Designing a minibinder against RimI

The target was ribosomal protein S18 acetylase RimI, from Actinomycetes.

Target sequence: MTFALVPFTVDRAALVAGWVRSADEADLWCSRAEHPFPAEVVAGWSTQDDVAAYLLLDAGRAVGYGEVWSDDEEDEAELARLLVAPGERGRGVGKALTRALAARAGFDDVFLRVRPDNAAALATYRAAGFADVAPELQAEWNAPQPRPYTWLRWTGTP

Starting binder: MTEEEKEEFTKLVTYIFENGAFEYQKEVAEMMKEKGATVEDVEEVLQEAKERIEEKLKQYGKKVRHAKQEINDMLDSILNYHKQ

Predicted structure:
Amino acid sequence: MTFALVPFTVDRAALVAGWVRSADEADLWCSRAEHPFPAEVVAGWSTQDDVAAYLLLDAGRAVGYGEVWSDDEEDEAELARLLVAPGERGRGVGKALTRALAARAGFDDVFLRVRPDNAAALATYRAAGFADVAPELQAEWNAPQPRPYTWLRWTGTP
Amino acid sequence: MTEEEKEEFTKLVTYIFENGAFEYQKEVAEMMKEKGATVEDVEEVLQEAKERIEEKLKQYGKKVRHAKQEINDMLDSILNYHKQ
Repeated sequence: MTFALVPFTVDRAALVAGWVRSADEADLWCSRAEHPFPAEVVAGWSTQDDVAAYLLLDAGRAVGYGEVWSDDEEDEAELARLLVAPGERGRGVGKALTRALAARAGFDDVFLRVRPDNAAALATYRAAGFADVAPELQAEWNAPQPRPYTWLRWTGTP
Repeated sequence: MTEEEKEEFTKLVTYIFENGAFEYQKEVAEMMKEKGATVEDVEEVLQEAKERIEEKLKQYGKKVRHAKQEINDMLDSILNYHKQ
């Protein structure tokens, strides 16, 4: 498998939106409940300041999507809105996507958050080289959130 | 919609976000449509709810960006359901 991370372009928004199989997946991915998922929502994210959106290609075929949210004031990045194409799940694409985004982030401090009940995503992020932040940081960082999350930090290698 | 109805929906949208009750996004939009809300009515309700939520977020120092992104996604979803 030869993975390459390339910039997302808005002409690919319909492809990515089409990967969302249900309202429940939309909720896990981005806290939305639309199904079919609207392509214009995906397109709109790529216009946000400090958001860089990417596709992961496998031999030229788009297999994953994800975003890097940069924060120059805090000197950190967050990985967000990671999604793997349905037919590509269970092949290590999620791990490859996660590692590629972390490498592209441009900061030493890289974080992500995940719903605690999303066991598959948690396993993927841990296998990619993310580790849970300390319990006190979990509590602090969850305080503004509308629901609880597990927060993880990039360790540089699995 | 009356000003009283707009206030009730503002409170409901605010409550849904603050309690992570995101499964009600479609229902809230449908309820406003049943009350005859125009797109302008809905936008007014959603903007007021956003302002109330963001004011409360000012007390936190870290990871507020995620909460702000979730509010924007929830509000946009409610508006999209209303337009359907």

All structures and changes in binding described here were predicted computationally, and none was confirmed by measurement.

1. K63->G + H66->Y ranked worse than the starting binder. In a binder loop, K63 had formed salt bridges with target E76 and E78 and lain against W141 and W151; glycine kept only a backbone hydrogen bond. On binder helix 4, tyrosine lost histidine's hydrogen bond to target E78 and its packing against R113 and W151.

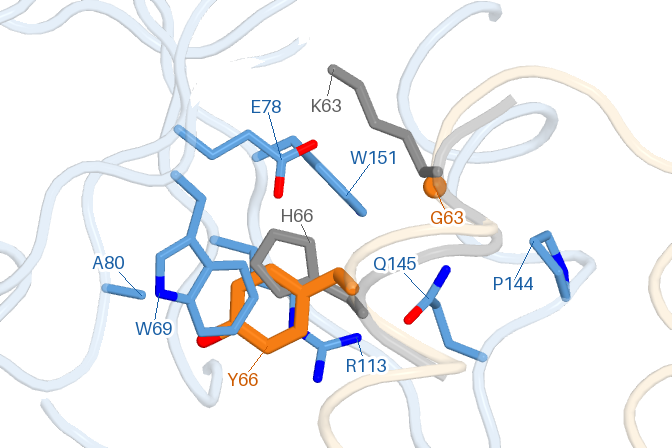
K63->G + H66->Y near target W69, E78, R113 and W151, with old side chains gray, new ones orange and target residues blue. Only one of the repeated predictions is pictured each time, with dashes for its possible hydrogen bonds; the discussion ignores those that don't recur across predictions.

2. K63->M + D76->S was predicted to diminish binding greatly. Methionine still lay against the target's two tryptophans but could not form the salt bridges. On helix 4, serine replaced a salt bridge to target R32 with a hydrogen bond. The lost charge pairs were the likely cost, though either mutation could have dominated.

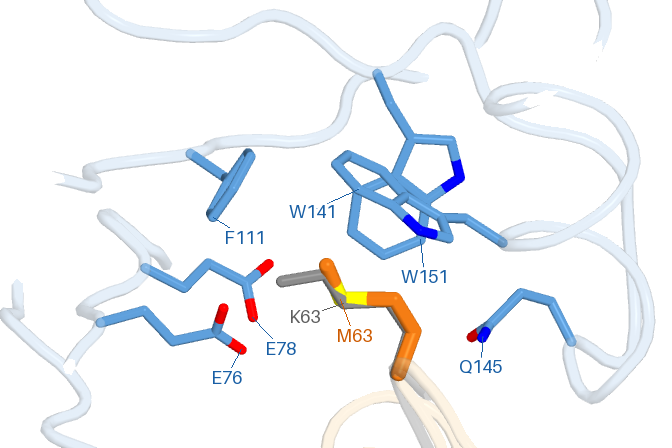
K63->M beside target E76, E78, W141 and W151.

3. H66->F + E70->D ranked better and became the incumbent, the design on which further mutations were made. Phenylalanine kept a ring among target W69, R113 and W151, and rested against E78 instead of hydrogen bonding to it. One helical turn along, the shorter aspartate retained the salt bridge to target R113 but let go of S31, Y149 and R147. The contacts did not clearly explain the gain.

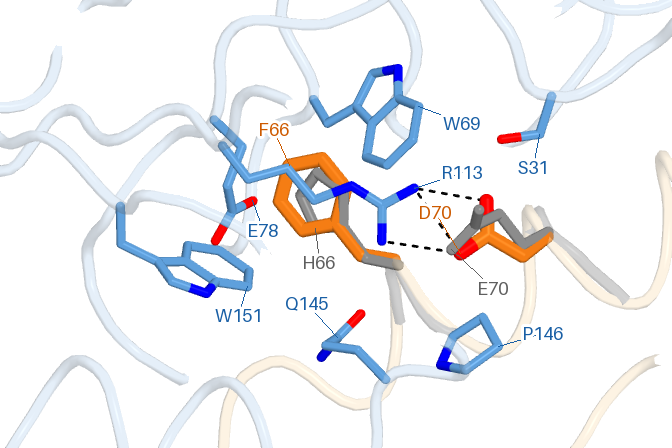
H66->F + E70->D among target S31, W69, E78, R113 and W151.

4. With K63->L + D73->Y, predicted affinity was far lower. D73, on binder helix 4, had paired with target R32 and R81 and hydrogen bonded to W45. The new complex could not be modelled reliably, so the removal of charged anchors at both positions was only a plausible explanation.

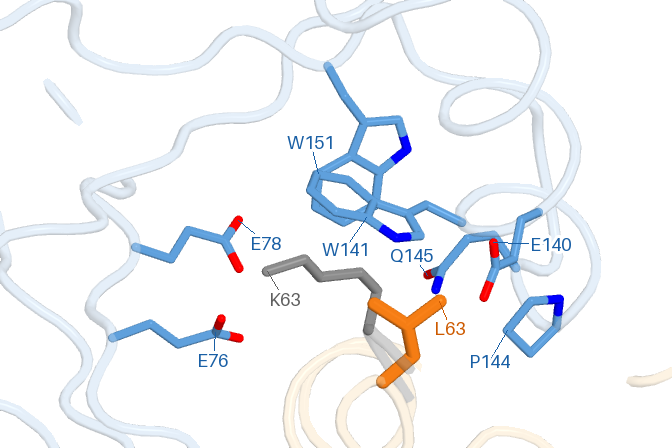
K63->L with target E76, E78, W141 and W151.

5. R65->D + D70->I was predicted to be harmful. On helix 4, arginine had hydrogen bonded to the backbone of target D50 and S70 and leaned on W69. Aspartate instead sat near target D71 and E73, which probably repelled it. Isoleucine merely grazed target R113, formerly a salt bridge partner.

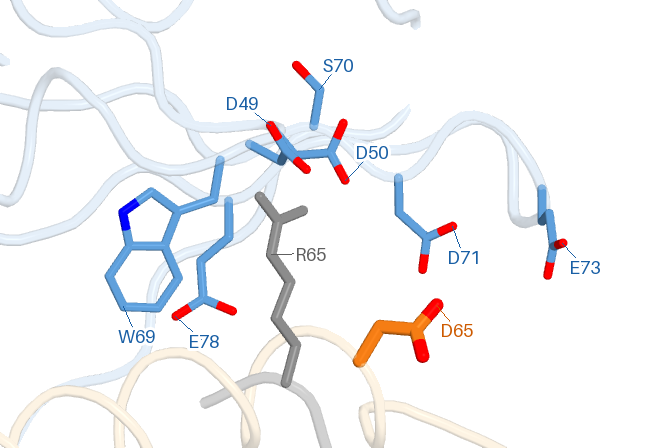
R65->D near target D50, W69, S70, D71 and E73.

6. E27->K was predicted to be harmless, ranking about level with the incumbent, and was not kept. Neither side chain at this helix 2 position made lasting contact with the target, which probably explained why a charge reversal mattered so little.

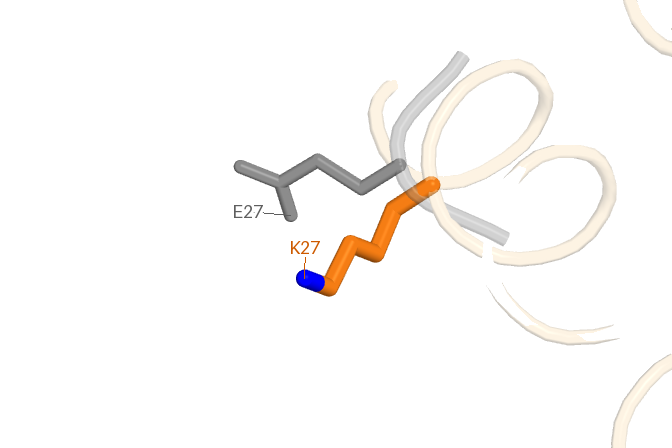
E27->K, with no target residue close enough to be drawn.

7. F66->L + A67->Q ranked far worse. Leucine lost the ring's packing against target W69, E78 and W151, while the neighbouring glutamine only brushed R113. Binder K62 and K63 also lost their respective salt bridges to target E74 and E78, suggesting that the disturbance had spread into the loop.

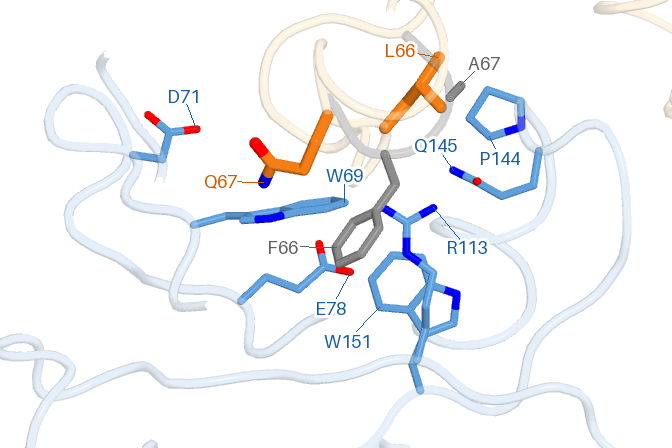
F66->L + A67->Q among target W69, E78, R113 and Q145.

8. Predicted affinity was lower for F66->L + D76->Y. This time leucine preserved most of phenylalanine's packing, although not that against target R113. Tyrosine scarcely engaged target R32, which aspartate had held through both packing and charge, so the broken salt bridge may have contributed.

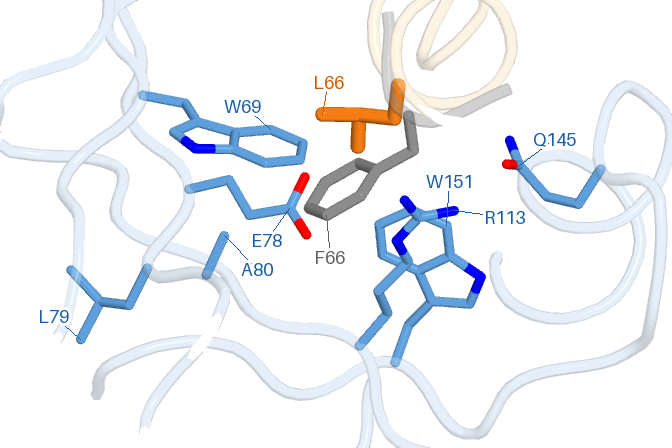
F66->L beside target W69, E78, R113 and W151.

9. F17->K + F22->S was predicted to diminish binding. Both phenylalanines, on binder helix 1 and the following loop, had rested on target P146, and aromatic faces generally suit proline rings. Lysine made only glancing contact, serine lay against target D27 and A33 instead, and binder G20 lost its backbone hydrogen bond to the proline.

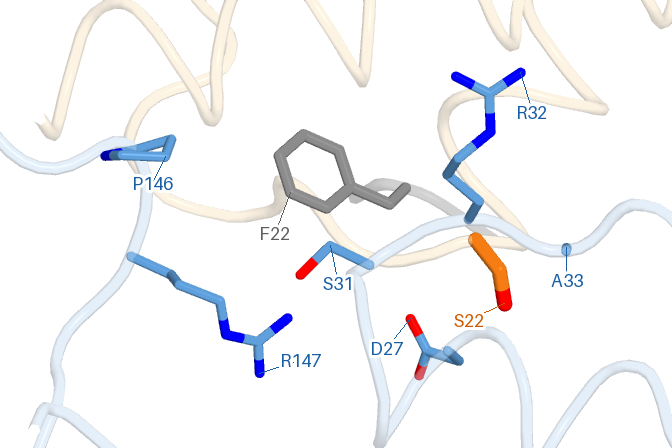
F22->S near target D27, A33, P146 and R147.

10. G20->L ranked far below the incumbent. The backbone hydrogen bond from this loop position to target P146 disappeared, and leucine offered only a faint touch on R147 in return. Glycine can adopt backbone angles that other residues resist, and the loop may have needed that freedom.

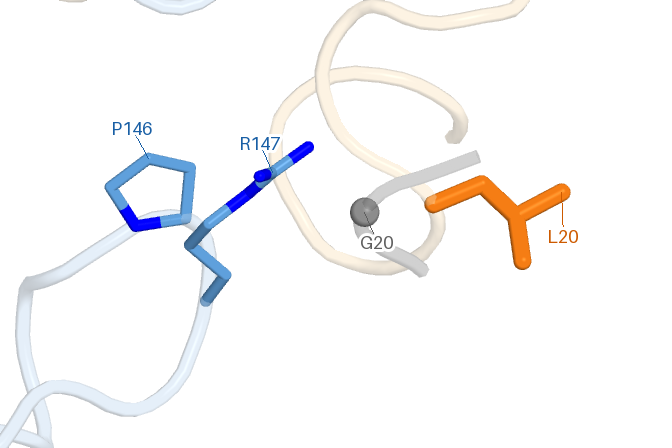
G20->L beside target P146 and R147.

11. K63->G, now on its own, was predicted to be very harmful. Glycine held no stable contact with the target, and binder K62 lost its salt bridge to target E74 as well. Lysine apparently suited this site in two ways, its charged tip meeting the target's glutamates and its hydrocarbon stem lying against the tryptophans.

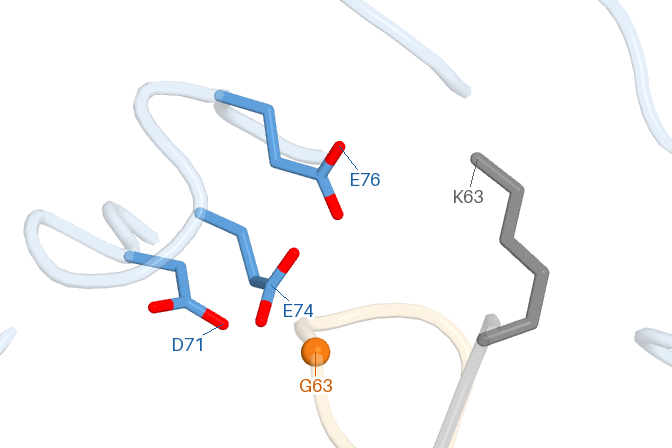
K63->G near target D71, E74 and E76, with the old binder laid onto the new pose.

12. For F66->Y + A67->Y, predicted affinity was much lower. The tyrosines made new hydrogen bonds, from position 66 to target E76 and from 67 to target Q145 and the W141 backbone. However, binder K63 lost its links to target E78 and Q145, suggesting that the added bulk displaced more valuable interactions.

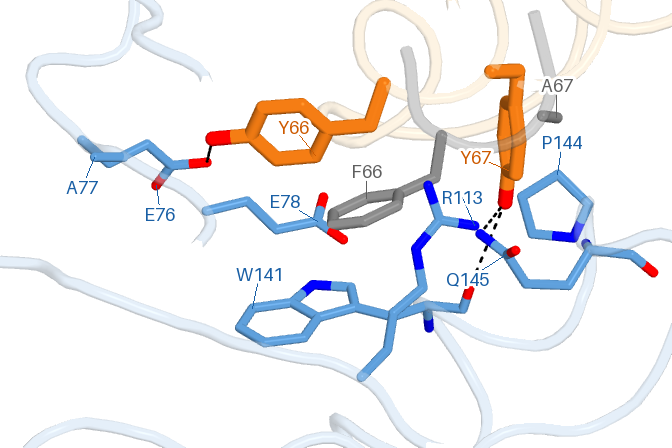
F66->Y + A67->Y among target E76, E78, W141 and Q145.

13. Y81->L was predicted to boost binding and was carried forward. Near the end of helix 4, tyrosine had hydrogen bonded to the backbone of target A33 and E34; leucine nestled against both instead. Binder Q25 also gained packing against target R32 and A33, so the smaller side chain may have let this target loop fit more snugly.

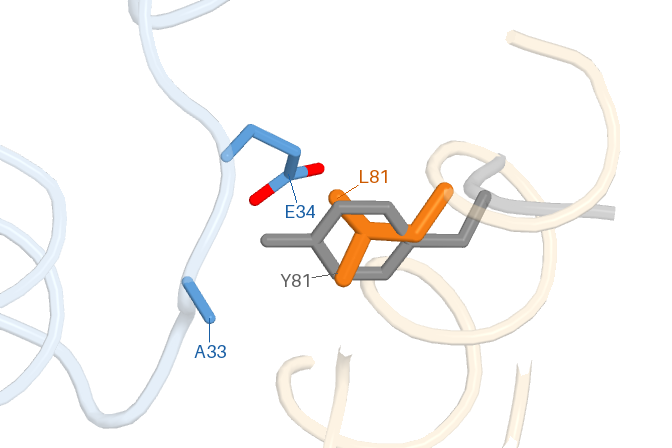
Y81->L beside target A33 and E34.

14. F66->S + Q69->A ranked better, giving a new incumbent. Serine gave up most of the ring's packing but hydrogen bonded to target E78 and, through its backbone, to R113. On the same helix, alanine stayed against target W69 while losing hydrogen bonds to Q48 and R81. Binder A67 settled onto target P144 and Q145. The smaller pair perhaps allowed a closer fit, outweighing the loss of binder K63's salt bridge to target E78.

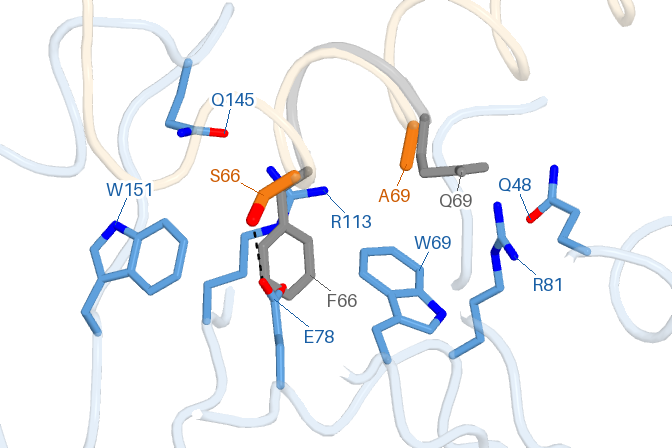
F66->S + Q69->A among target Q48, W69, E78, R81 and R113.

15. A67->F lowered predicted affinity. The ring reached target P144 and P146 but gave up alanine's packing and backbone hydrogen bond with Q145. Binder S66 also lost its backbone bond to target R113, as though the larger side chain had wedged the helix away.

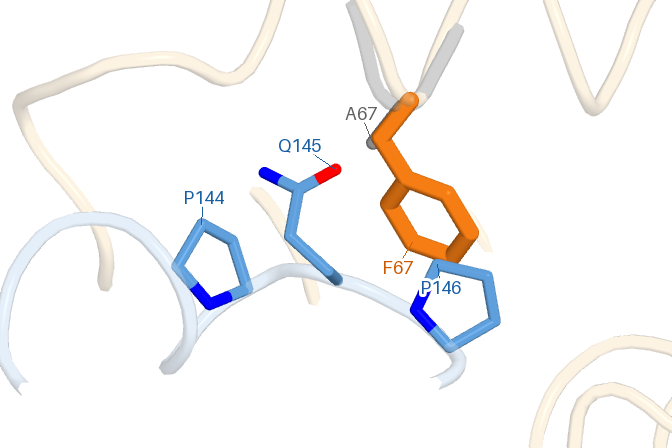
A67->F beside target P144, Q145 and P146.

16. F22->Y + K63->D ranked worse. Tyrosine stayed against target S31 and P146 but no longer met R147. Aspartate lost the salt bridge to target E76 and the packing against W141 and W151. A negative charge probably suited that acidic patch poorly, although the trial did not separate the two mutations.

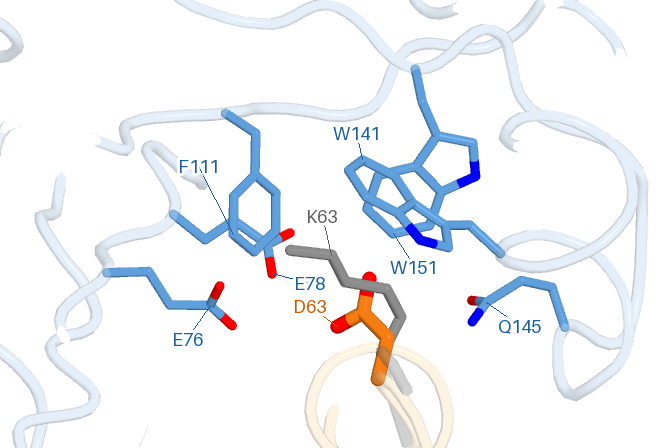
K63->D near target E76, E78, W141 and W151.

The best design came from trial 14. It carried H66->S + Q69->A + E70->D + Y81->L, ranked far better than the start, and had a confidently predicted interface.

Final binder: MTEEEKEEFTKLVTYIFENGAFEYQKEVAEMMKEKGATVEDVEEVLQEAKERIEEKLKQYGKKVRSAKADINDMLDSILNLHKQ

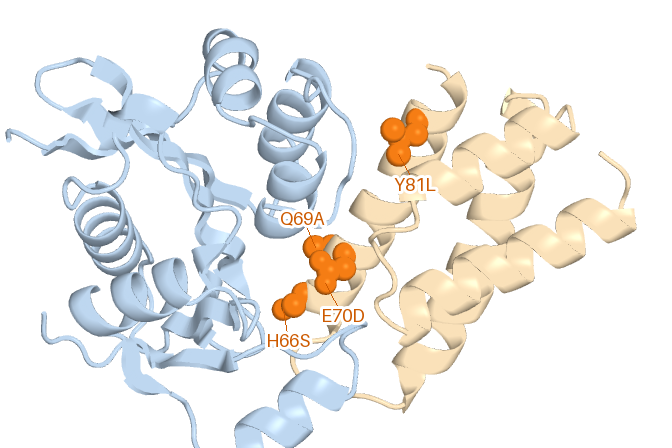
The whole final complex, with the target pale blue, the binder pale orange and side chains that differ from the start as orange spheres.

Taken together, the predictions favored a binder that matched RimI's charged patches. That meant lysine at binder position 63 for target E76 and the nearby tryptophans, flanked by positive residues at 62 and 65. Along helix 4, it meant aspartates at 70 for target R113, at 73 for target R32 and R81, and at 76 for target R32.

Around the target's P144 to R147 loop, they favored phenylalanines at binder positions 17 and 22, glycine at 20 and alanine at 67. Leucine was preferred to tyrosine at 81, and serine at 66 with alanine at 69 was favored as a pair. They argued against removing or reversing the interface charges, stripping the rings from target P146, and adding bulk at binder position 20 or 67.